# Editing an antibody against the cell division protein ZapA

The target is ZapA from an unclassified Bacillota bacterium: MAAGPIPHDRVEGSGGLVKDSSRVSALIMGEEYVIRGDAPGEYIEDLARDLNSRMQKLSEANPRLSLNQMAVLSALNLADELSSCRRRCADLLRLLEQV

The starting binder is an antibody Fv with heavy and light chains: VH: EVQLVESGGGLVQPGGSLRLSCATSGYNFNEYSIHWMRQAPGKGLEWVAGINPVILYISHNQRFMDRFTISVDKSTSTAYMQMNSLRAEDTAVYYCARSPLIYLDGVPGESDVWGQGTLVTVSS VL: DIQMTQSPSSLSASVGDRVTITCRASQDIDGDLNWYQQKPGKAPKLLIYYADNLESGVPSRFSGSGSGTDYTLTISSLQPEDFATYYCQQKLKMRFTFGQGTKVEIK

In silico complex, binder last:
Amino acid sequence: MAAGPIPHDRVEGSGGLVKDSSRVSALIMGEEYVIRGDAPGEYIEDLARDLNSRMQKLSEANPRLSLNQMAVLSALNLADELSSCRRRCADLLRLLEQV
Amino acid sequence: EVQLVESGGGLVQPGGSLRLSCATSGYNFNEYSIHWMRQAPGKGLEWVAGINPVILYISHNQRFMDRFTISVDKSTSTAYMQMNSLRAEDTAVYYCARSPLIYLDGVPGESDVWGQGTLVTVSS
Amino acid sequence: DIQMTQSPSSLSASVGDRVTITCRASQDIDGDLNWYQQKPGKAPKLLIYYADNLESGVPSRFSGSGSGTDYTLTISSLQPEDFATYYCQQKLKMRFTFGQGTKVEIK
Repeated sequence: MAAGPIPHDRVEGSGGLVKDSSRVSALIMGEEYVIRGDAPGEYIEDLARDLNSRMQKLSEANPRLSLNQMAVLSALNLADELSSCRRRCADLLRLLEQV
Repeated sequence: EVQLVESGGGLVQPGGSLRLSCATSGYNFNEYSIHWMRQAPGKGLEWVAGINPVILYISHNQRFMDRFTISVDKSTSTAYMQMNSLRAEDTAVYYCARSPLIYLDGVPGESDVWGQGTLVTVSS
Repeated sequence: DIQMTQSPSSLSASVGDRVTITCRASQDIDGDLNWYQQKPGKAPKLLIYYADNLESGVPSRFSGSGSGTDYTLTISSLQPEDFATYYCQQKLKMRFTFGQGTKVEIK
């Protein structure tokens, strides 16, 4: 929310963008999902692409994984990354308070 | 149970300021946006602003951009709206609501939840 | 911003009547529209989301339909508790706009 008077809700209907920018059609492990939300369409596209990449890497590392197993492992990996980020943030804040 | 509770409303003189709070509980704060709406006495609903607490993306109604600022505190699962330079026309009940941040099209059960509202009266 | 126009602004009806309220968007909103019921002194209650999905706990006499710019809320058989004001709301691009409301009154 910098000094700009209008949030950027004018994502153009140009080619390469999902219609109305708040609705994204994405392929995740070969299945199509329509994803919506309170975020720019490009952000949603990036989330879907990242998830697909994570699941694809799991499949390449262990071809015996089922789709459910890939999804659960991807979620656990994301949860672990999140927990690590939270701990690092907490540690940095403590260091800043200690001078 | 999902709850949103607004507070901080009250009587204020024109030109004054108020800070509204929206305390949330019963759900993962980072899975939903928070939106502020208002309703003047006898009038319809009007959207004020919304915030995605994960990426701190804010959408504003242009009518209020220069006077109202919204924010979140993830550690307390609370959203805020700072209202400055208040005018008589800002007299209204103010509501917060959560809306799904990201959802799949056609998936049932992803609905908005509103608070009960807090009254702001701007009067000399 | 996307303008939402409701019709009618008010209506009078009897218990058992079929009631239809329309909402027109100034541009295509691709079904991203909610319907709310509001009684005096209460917060709005969500009835229908994404044009035609019934919110949990809402009676089946309520239904939504429409696409593009034109949307309809239907109450198949009006009940005493349905006398209220109804609002449509579009949610496109994280910018909400509401219709002006339709007051449903006892005839």

The site centres on a ZapA strand running from Tyr33 to Gly37, followed by a loop carrying Asp38. Nearby lie Arg23, the loop around Asp20, and a helix bearing Tyr43 and Ile44. At the start, heavy CDR-H3 pairs with the strand through backbone hydrogen bonds, while heavy Ser33, His35 and Asn52 hydrogen-bond to ZapA's Asp38.

Every structure and outcome here is computed, and nothing has been measured. Antibody residues are marked heavy or light and numbered sequentially along each chain; unmarked residues belong to ZapA.

## Round 1

What do heavy Ile102Leu and Leu104Phe do in CDR-H3? The modelled interface improves, and both edits are carried forward. Heavy Ile102 only grazes the strand and Leu47, whereas leucine settles against Ile44. Heavy Phe104 keeps its predecessor's contacts with Tyr33 and Ile35, offering a broader face. Better hydrophobic packing is a likely reason, though neither edit is tested alone.

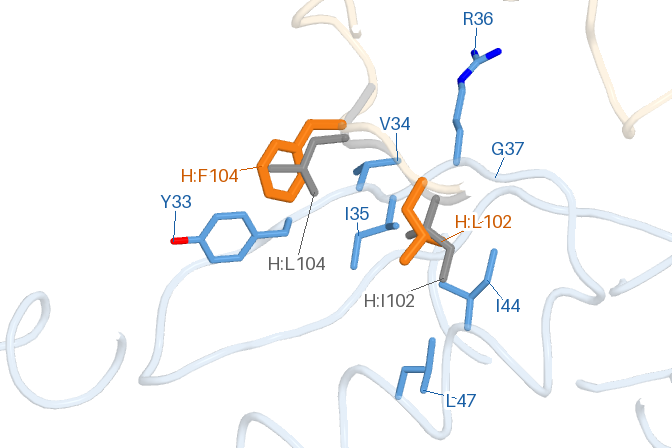
Heavy Ile102Leu and Leu104Phe near Tyr33, Ile35 and Ile44, with old side chains gray, new ones orange and target residues blue. Each close-up shows one of several predicted models, with close polar atoms joined by dashes; the text counts only contacts that most of the models share.

## Round 2

How does heavy Ser99Arg fare with light Lys93Gln? The modelled interface improves, making this the best design so far. Heavy Ser99 scarcely reaches Asp38, but the long, positive arginine forms a salt bridge with it. Light Gln93 rests against Asp20, which the lysine now only brushes. The antibody also repositions, so the credit cannot be divided.

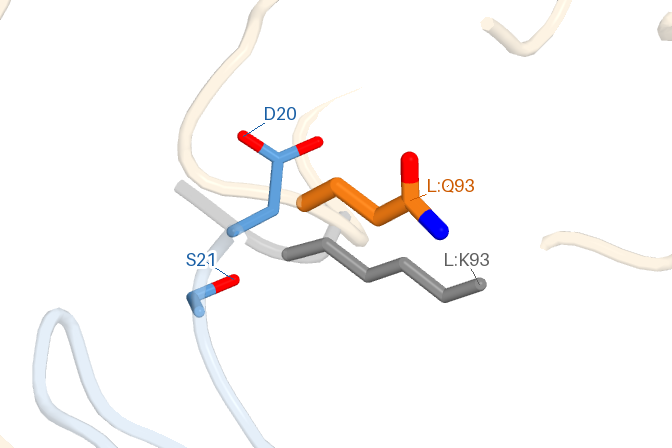
Light Lys93Gln near Asp20 and Ser21, with the old binder laid onto the new pose.

## Round 3

What follows from heavy Ile58Lys, heavy Arg99Gln and light Met94Ser? The modelled interface deteriorates. Neutral heavy Gln99 gives up the Asp38 salt bridge, and light Ser94 loses most of methionine's hold on Asp20, Ser21 and Asp38. Heavy position 58 goes from marginal contact to nothing stable. The antibody moves, and light Asp30 parts from Arg36, leaving several possible causes.

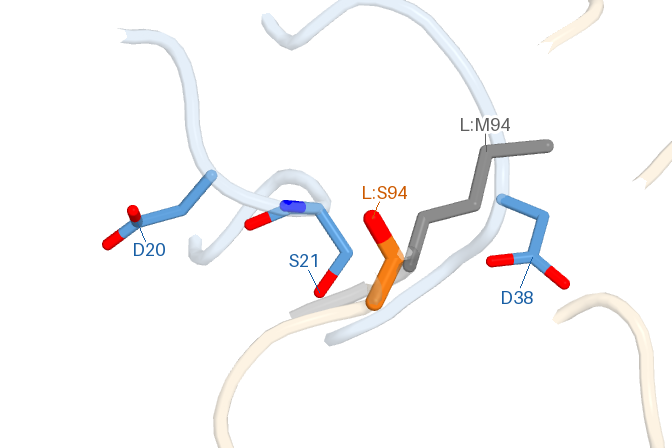
Light Met94Ser beside Asp20, Ser21 and Asp38.

## Round 4

How are the conservative edits heavy Ile55Leu and Arg99Lys received? The modelled interface deteriorates. Heavy Lys99 still pairs with Asp38, and heavy Leu55 retains Ala39 and Tyr43 but loses Ile6. Heavy Met65 gains contact with Leu17. With so much preserved, the contacts do not clearly explain the decline.

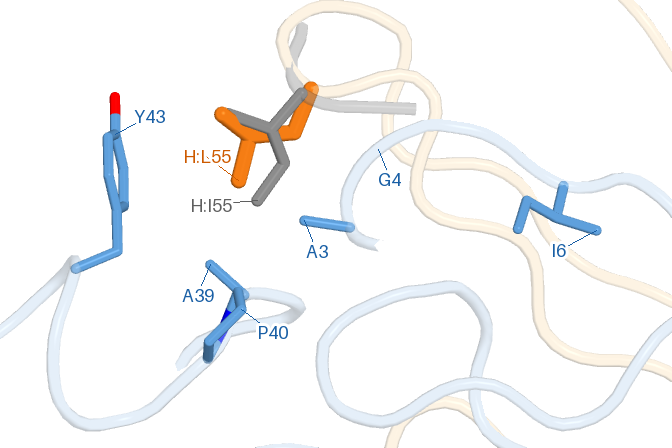
Heavy Ile55Leu near Ile6, Ala39 and Tyr43.

## Round 5

What happens with tyrosine in two loops, through heavy Asn52Tyr and light Leu92Tyr? The modelled interface deteriorates. Heavy Tyr52 trades a hydrogen bond to the Asp38 backbone for packing against Ala39 and Tyr43. Light Tyr92 lies against Arg36 and bonds to it through its backbone, while light Asp30 loses its salt bridge there. The added packing apparently fails to repay the lost polar contacts.

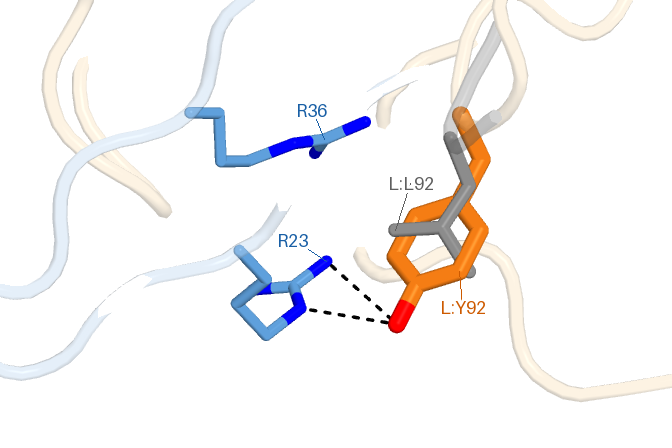
Light Leu92Tyr near Arg23 and Arg36.

## Round 6

What about light Leu92Lys and Arg95Lys in CDR-L3? The modelled interface is essentially unchanged, and the round 2 design stays. As the antibody resettles, light Lys91 and Lys92 gain backbone hydrogen bonds to Arg36. However, light Lys92 brings positive charge near Arg23, and light Asp30 loses Arg36, so gains and losses may cancel. Light position 95 contributes little contact either way.

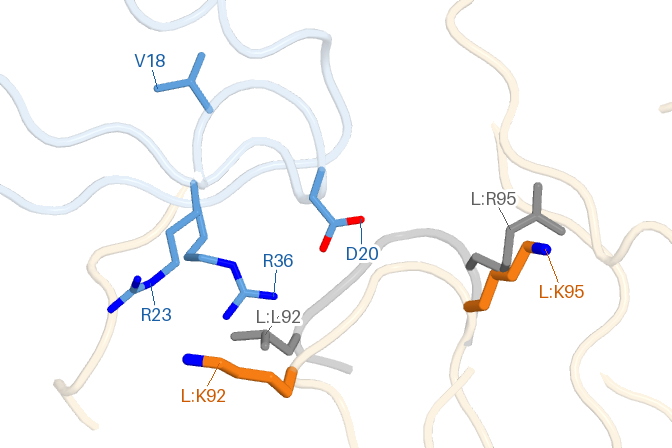
Light Leu92Lys and Arg95Lys with Val18, Asp20, Arg23 and Arg36.

## Round 7

Where do heavy Ser33Thr, Ile58Val and Leu102Thr lead? The modelled interface deteriorates sharply. No reliable placement is predicted, so the new contacts cannot be read. Threonine might crowd the spot where heavy Ser33 bonds to Asp38, or be too short and polar to replace heavy Leu102 against Ile44. Both explanations are conjecture.

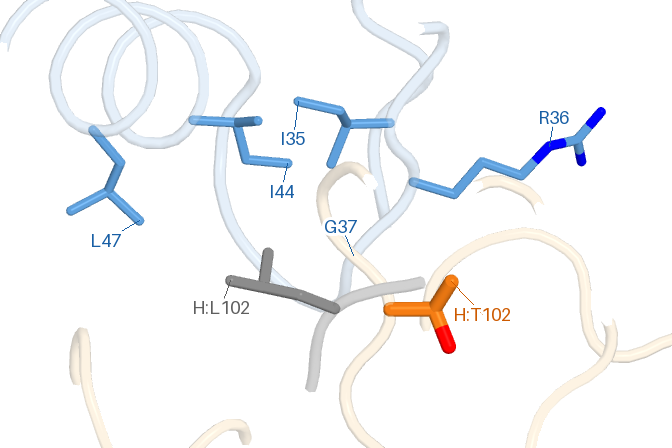
Heavy Leu102Thr near Ile35, Ile44 and Leu47, with the variant laid onto the earlier design's pose.

## Round 8

How does the strand respond to heavy Phe104Ile and Asp105Thr? The modelled interface deteriorates. Heavy Ile104 keeps Tyr33 but loses Ile35. Heavy Thr105 preserves backbone pairing with Val34 and hydrogen-bonds to Arg36, but without a charge it cannot replace aspartate's salt bridges to Arg23 and Arg36. Either loss could matter.

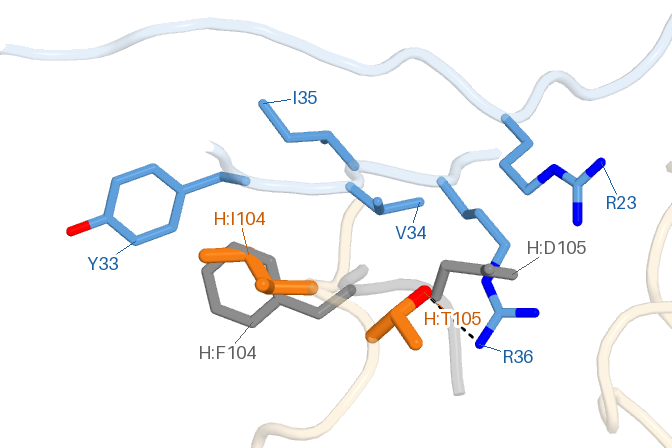
Heavy Phe104Ile and Asp105Thr beside Arg23, Tyr33, Ile35 and Arg36.

## Round 9

What comes of heavy Arg99Thr with heavy Asp105Glu? The modelled interface holds about level, and the best design so far is retained. Heavy Glu105 reproduces aspartate's contacts, including the salt bridges to Arg23 and Arg36, suggesting that either acid fits. Heavy Thr99 loses Asp38, so that salt bridge seems dispensable, unless the glutamate compensates.

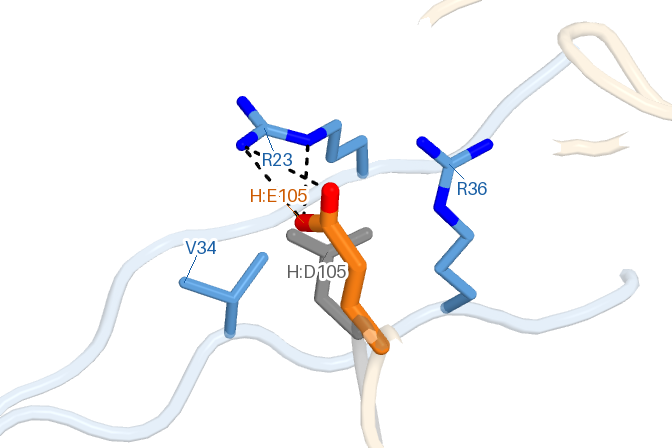
Heavy Asp105Glu with Arg23, Val34 and Arg36.

## Round 10

What is the effect of heavy Ile55Ala and light Met94Lys? The modelled interface deteriorates badly. Heavy Ala55 is too short to maintain isoleucine's contacts with Ile6, Ala39 and Tyr43. Light Lys94 touches Ser22 in place of Asp20, Ser21 and Asp38. The antibody shifts, and Arg36 exchanges its salt bridge with light Asp30 for a bond to the light Leu92 backbone. Losing packing in two regions plausibly drives the fall.

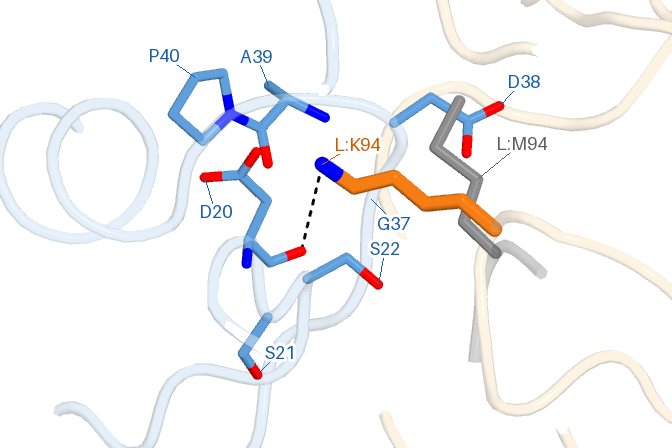
Light Met94Lys near Asp20, Ser21, Ser22 and Asp38.

## Round 11

How do heavy Leu101Ala, light Asp30Pro and light Met94Ser work together? The modelled interface improves, and this becomes the best design so far. Heavy Ala101 keeps the backbone bond to Asp38, which needs no long side chain. Light Pro30 abandons the Arg36 salt bridge, but the light Leu92 backbone bonds to that arginine, and heavy Asn52 fits against Asp38.

Light Ser94 now hydrogen-bonds to Asp20 and Ser21 through both its hydroxyl and its backbone. The same serine makes little contact in round 3, so its usefulness probably depends on the accompanying edits.

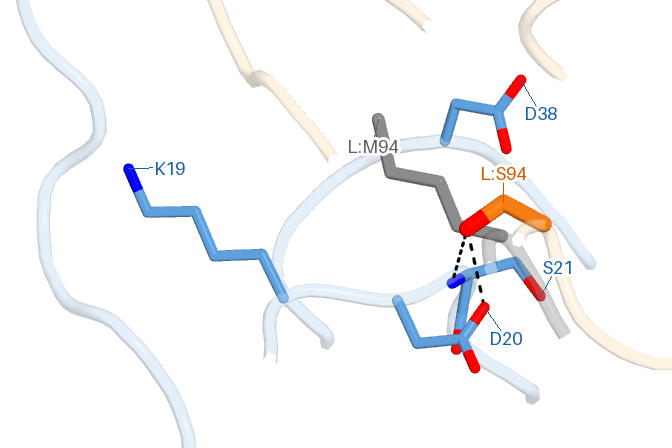
Light Met94Ser with Lys19, Asp20, Ser21 and Asp38.

## Round 12

What do the rings of heavy Asn52His, Leu56Phe and Arg99Tyr bring? The modelled interface deteriorates. Heavy His52 and Tyr99 give up the hydrogen bond and salt bridge to Asp38, while heavy position 56 still makes no lasting contact. Heavy Tyr57 and Ser59 also release Lys19, and light Leu92 releases Ser21. Rings may fit poorly around Asp38.

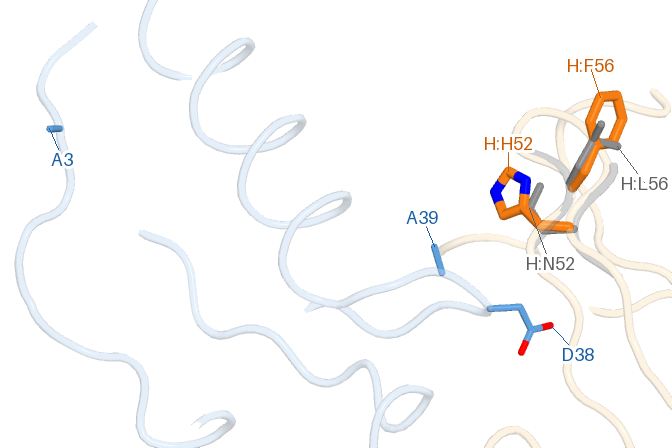
Heavy Asn52His and Leu56Phe with Ala3, Asp38 and Ala39.

## Round 13

What results from heavy Asn52Ala, heavy Leu102Ile and light Leu92Ile? The modelled interface deteriorates. Heavy Ala52 has no amide to bond with the Asp38 backbone, and heavy Ile102 loses Ile44. Light Ile92 leans on Arg36 but loses its backbone bond there, and contacts around Lys19 and Asp20 reshuffle. Since large and small replacements of heavy Asn52 all lose its hydrogen bond, the amide probably matters.

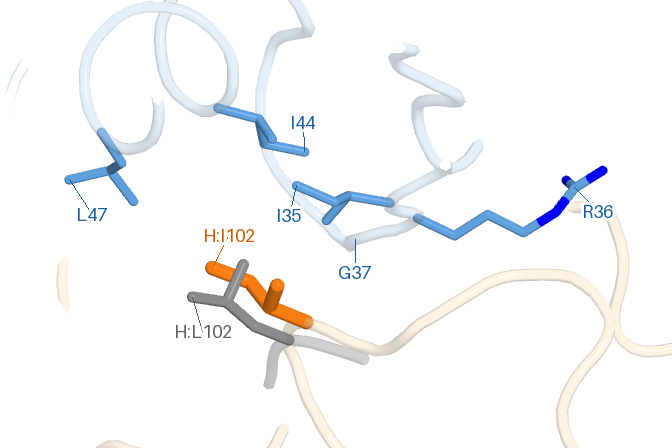
Heavy Leu102Ile near Ile35, Ile44 and Leu47.

## Round 14

How does the design take heavy Ser33Ala, Leu102Ile and Asp105Asn? The modelled interface deteriorates steeply. Heavy Ala33 still touches Asp38 but has no hydroxyl to bond with it, and heavy Ile102 again misses Ile44. Heavy Asn105 hydrogen-bonds to Arg36 but forfeits the salt bridges. The antibody shifts, pulling heavy Tyr57 from Lys19 and Asp20. As in round 8, lost negative charge is one plausible cause.

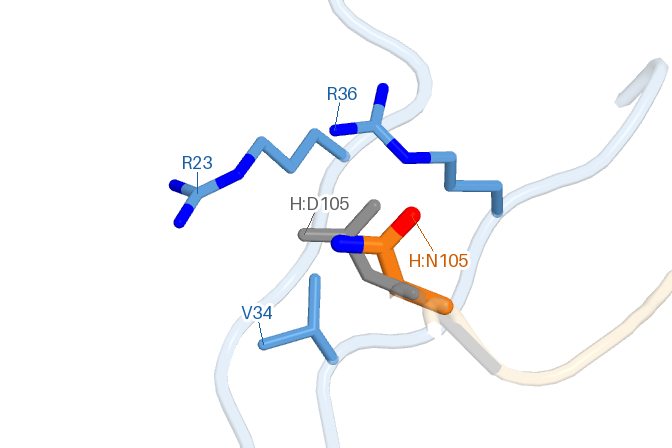
Heavy Asp105Asn with Arg23, Val34 and Arg36.

## Round 15

What changes with heavy Tyr57Val, heavy Ile58Asn and light Ser94Asp? The modelled interface deteriorates. Heavy Tyr57 spans Lys19, Asp20 and Asp38 through Pro40, whereas valine reaches only Pro40. Light Asp94 loses the hydrogen bonds to Asp20 and brings negative charge close to Asp38, probably causing repulsion. Heavy position 58 has little contact to lose, but heavy Ser59 leaves Lys19 as the antibody moves.

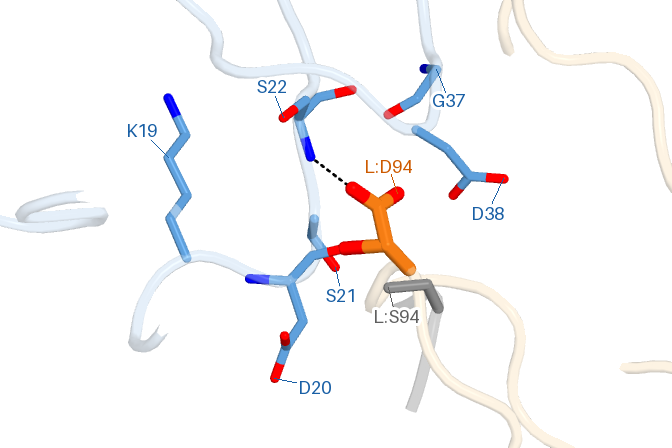
Light Ser94Asp near Asp20, Ser21 and Asp38.

## Round 16

What happens when heavy Tyr103Leu and Phe104Met replace the rings in CDR-H3? The modelled interface deteriorates. Heavy Leu103 retains tyrosine's backbone bond and packing with Arg36, but heavy Met104 holds only Tyr33, losing Ile35. The antibody also resettles, detaching heavy Tyr57 and Ser59 from Lys19. The rings may help steady the whole arrangement.

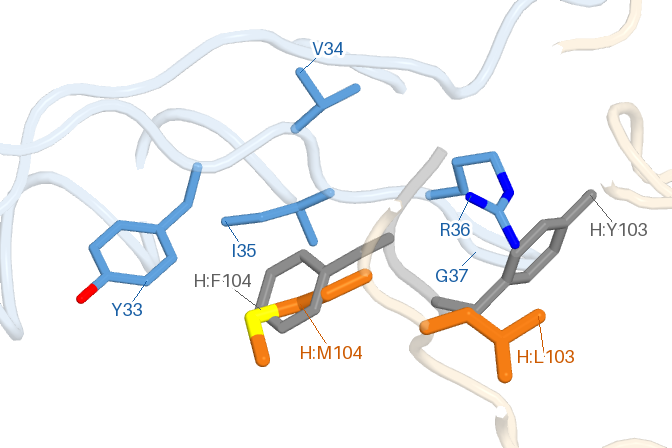
Heavy Tyr103Leu and Phe104Met along the strand from Tyr33 to Gly37.

## Round 17

How do heavy Val54Ile, heavy Tyr103Lys and light Gln93Arg fare? The modelled interface deteriorates markedly. Heavy Lys103 keeps the backbone bond but places positive charge beside Arg36. Light Arg93 gains a salt bridge with Asp20, while heavy Tyr57 loses that residue as the antibody shifts. Heavy Ile54 merely skims Tyr43. Repulsion at Arg36 may outweigh the new attraction.

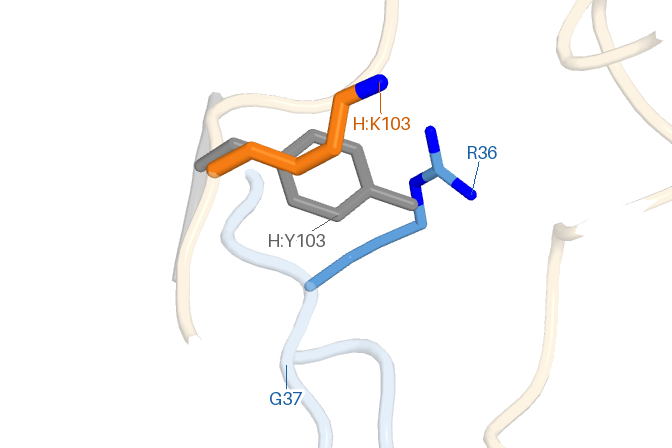
Heavy Tyr103Lys beside Arg36 and Gly37.

## Round 18

What do heavy Leu56Gly, Ser59Thr and Phe104Lys produce? The modelled interface deteriorates by a wide margin. Heavy Lys104 loses the packing against Tyr33 and Ile35, a hydrophobic surface ill suited to a charge. Heavy Thr59 drops the hydrogen bond to the Lys19 backbone, and the antibody moves. Heavy position 56 has no stable contact before or after, though glycine could loosen its loop.

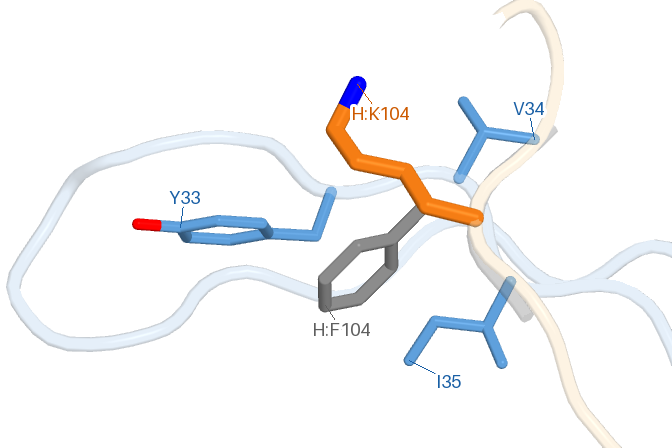
Heavy Phe104Lys near Tyr33, Val34 and Ile35.

## The final design

The best design overall comes from round 11. It carries heavy Ser99Arg, Leu101Ala, Ile102Leu and Leu104Phe, with light Asp30Pro, Lys93Gln and Met94Ser. Its modelled interface is far better than the starting one and is predicted with confidence.

Its sequences are: VH: EVQLVESGGGLVQPGGSLRLSCATSGYNFNEYSIHWMRQAPGKGLEWVAGINPVILYISHNQRFMDRFTISVDKSTSTAYMQMNSLRAEDTAVYYCARRPALYFDGVPGESDVWGQGTLVTVSS VL: DIQMTQSPSSLSASVGDRVTITCRASQDIPGDLNWYQQKPGKAPKLLIYYADNLESGVPSRFSGSGSGTDYTLTISSLQPEDFATYYCQQKLQSRFTFGQGTKVEIK

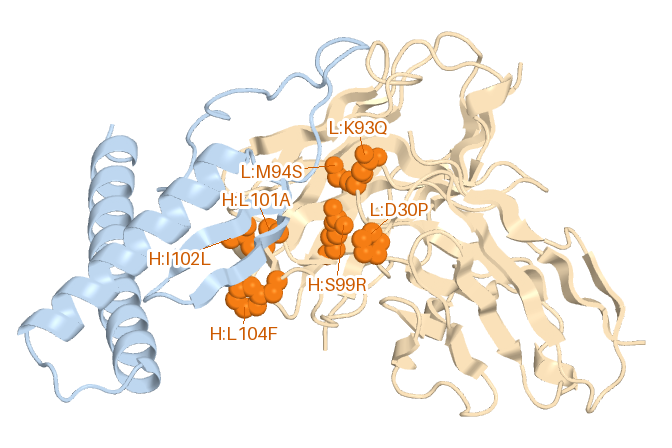
The whole final complex, with ZapA pale blue, the antibody pale orange and side chains that differ from the start as orange spheres.

## What ZapA wants from a binder

Because edits always come in groups, preferences at single positions are inferences. The predictions favor a CDR-H3 whose backbone pairs with Val34, Arg36 and Asp38. Along it, they favor leucine at heavy 102 against Ile44, tyrosine at heavy 103 against Arg36, phenylalanine at heavy 104 over Tyr33 and Ile35, and an acid at heavy 105 facing Arg23 and Arg36. Alanine suffices at heavy 101.

Around Asp38, they favor hydrogen bonding from heavy Ser33, His35 and Asn52. Heavy Arg99 adds a salt bridge but appears replaceable in some settings. Heavy Ile55 covers Ala39 and Tyr43, while heavy Tyr57, heavy Ser59, light Gln93 and, in the right company, light Ser94 hold the loop from Lys19 to Ser21.

The predictions disfavor positive charge at heavy 103 or 104, a neutral residue at heavy 105, an acid at light 94 near Asp38, and shortened side chains at heavy 55 or 57.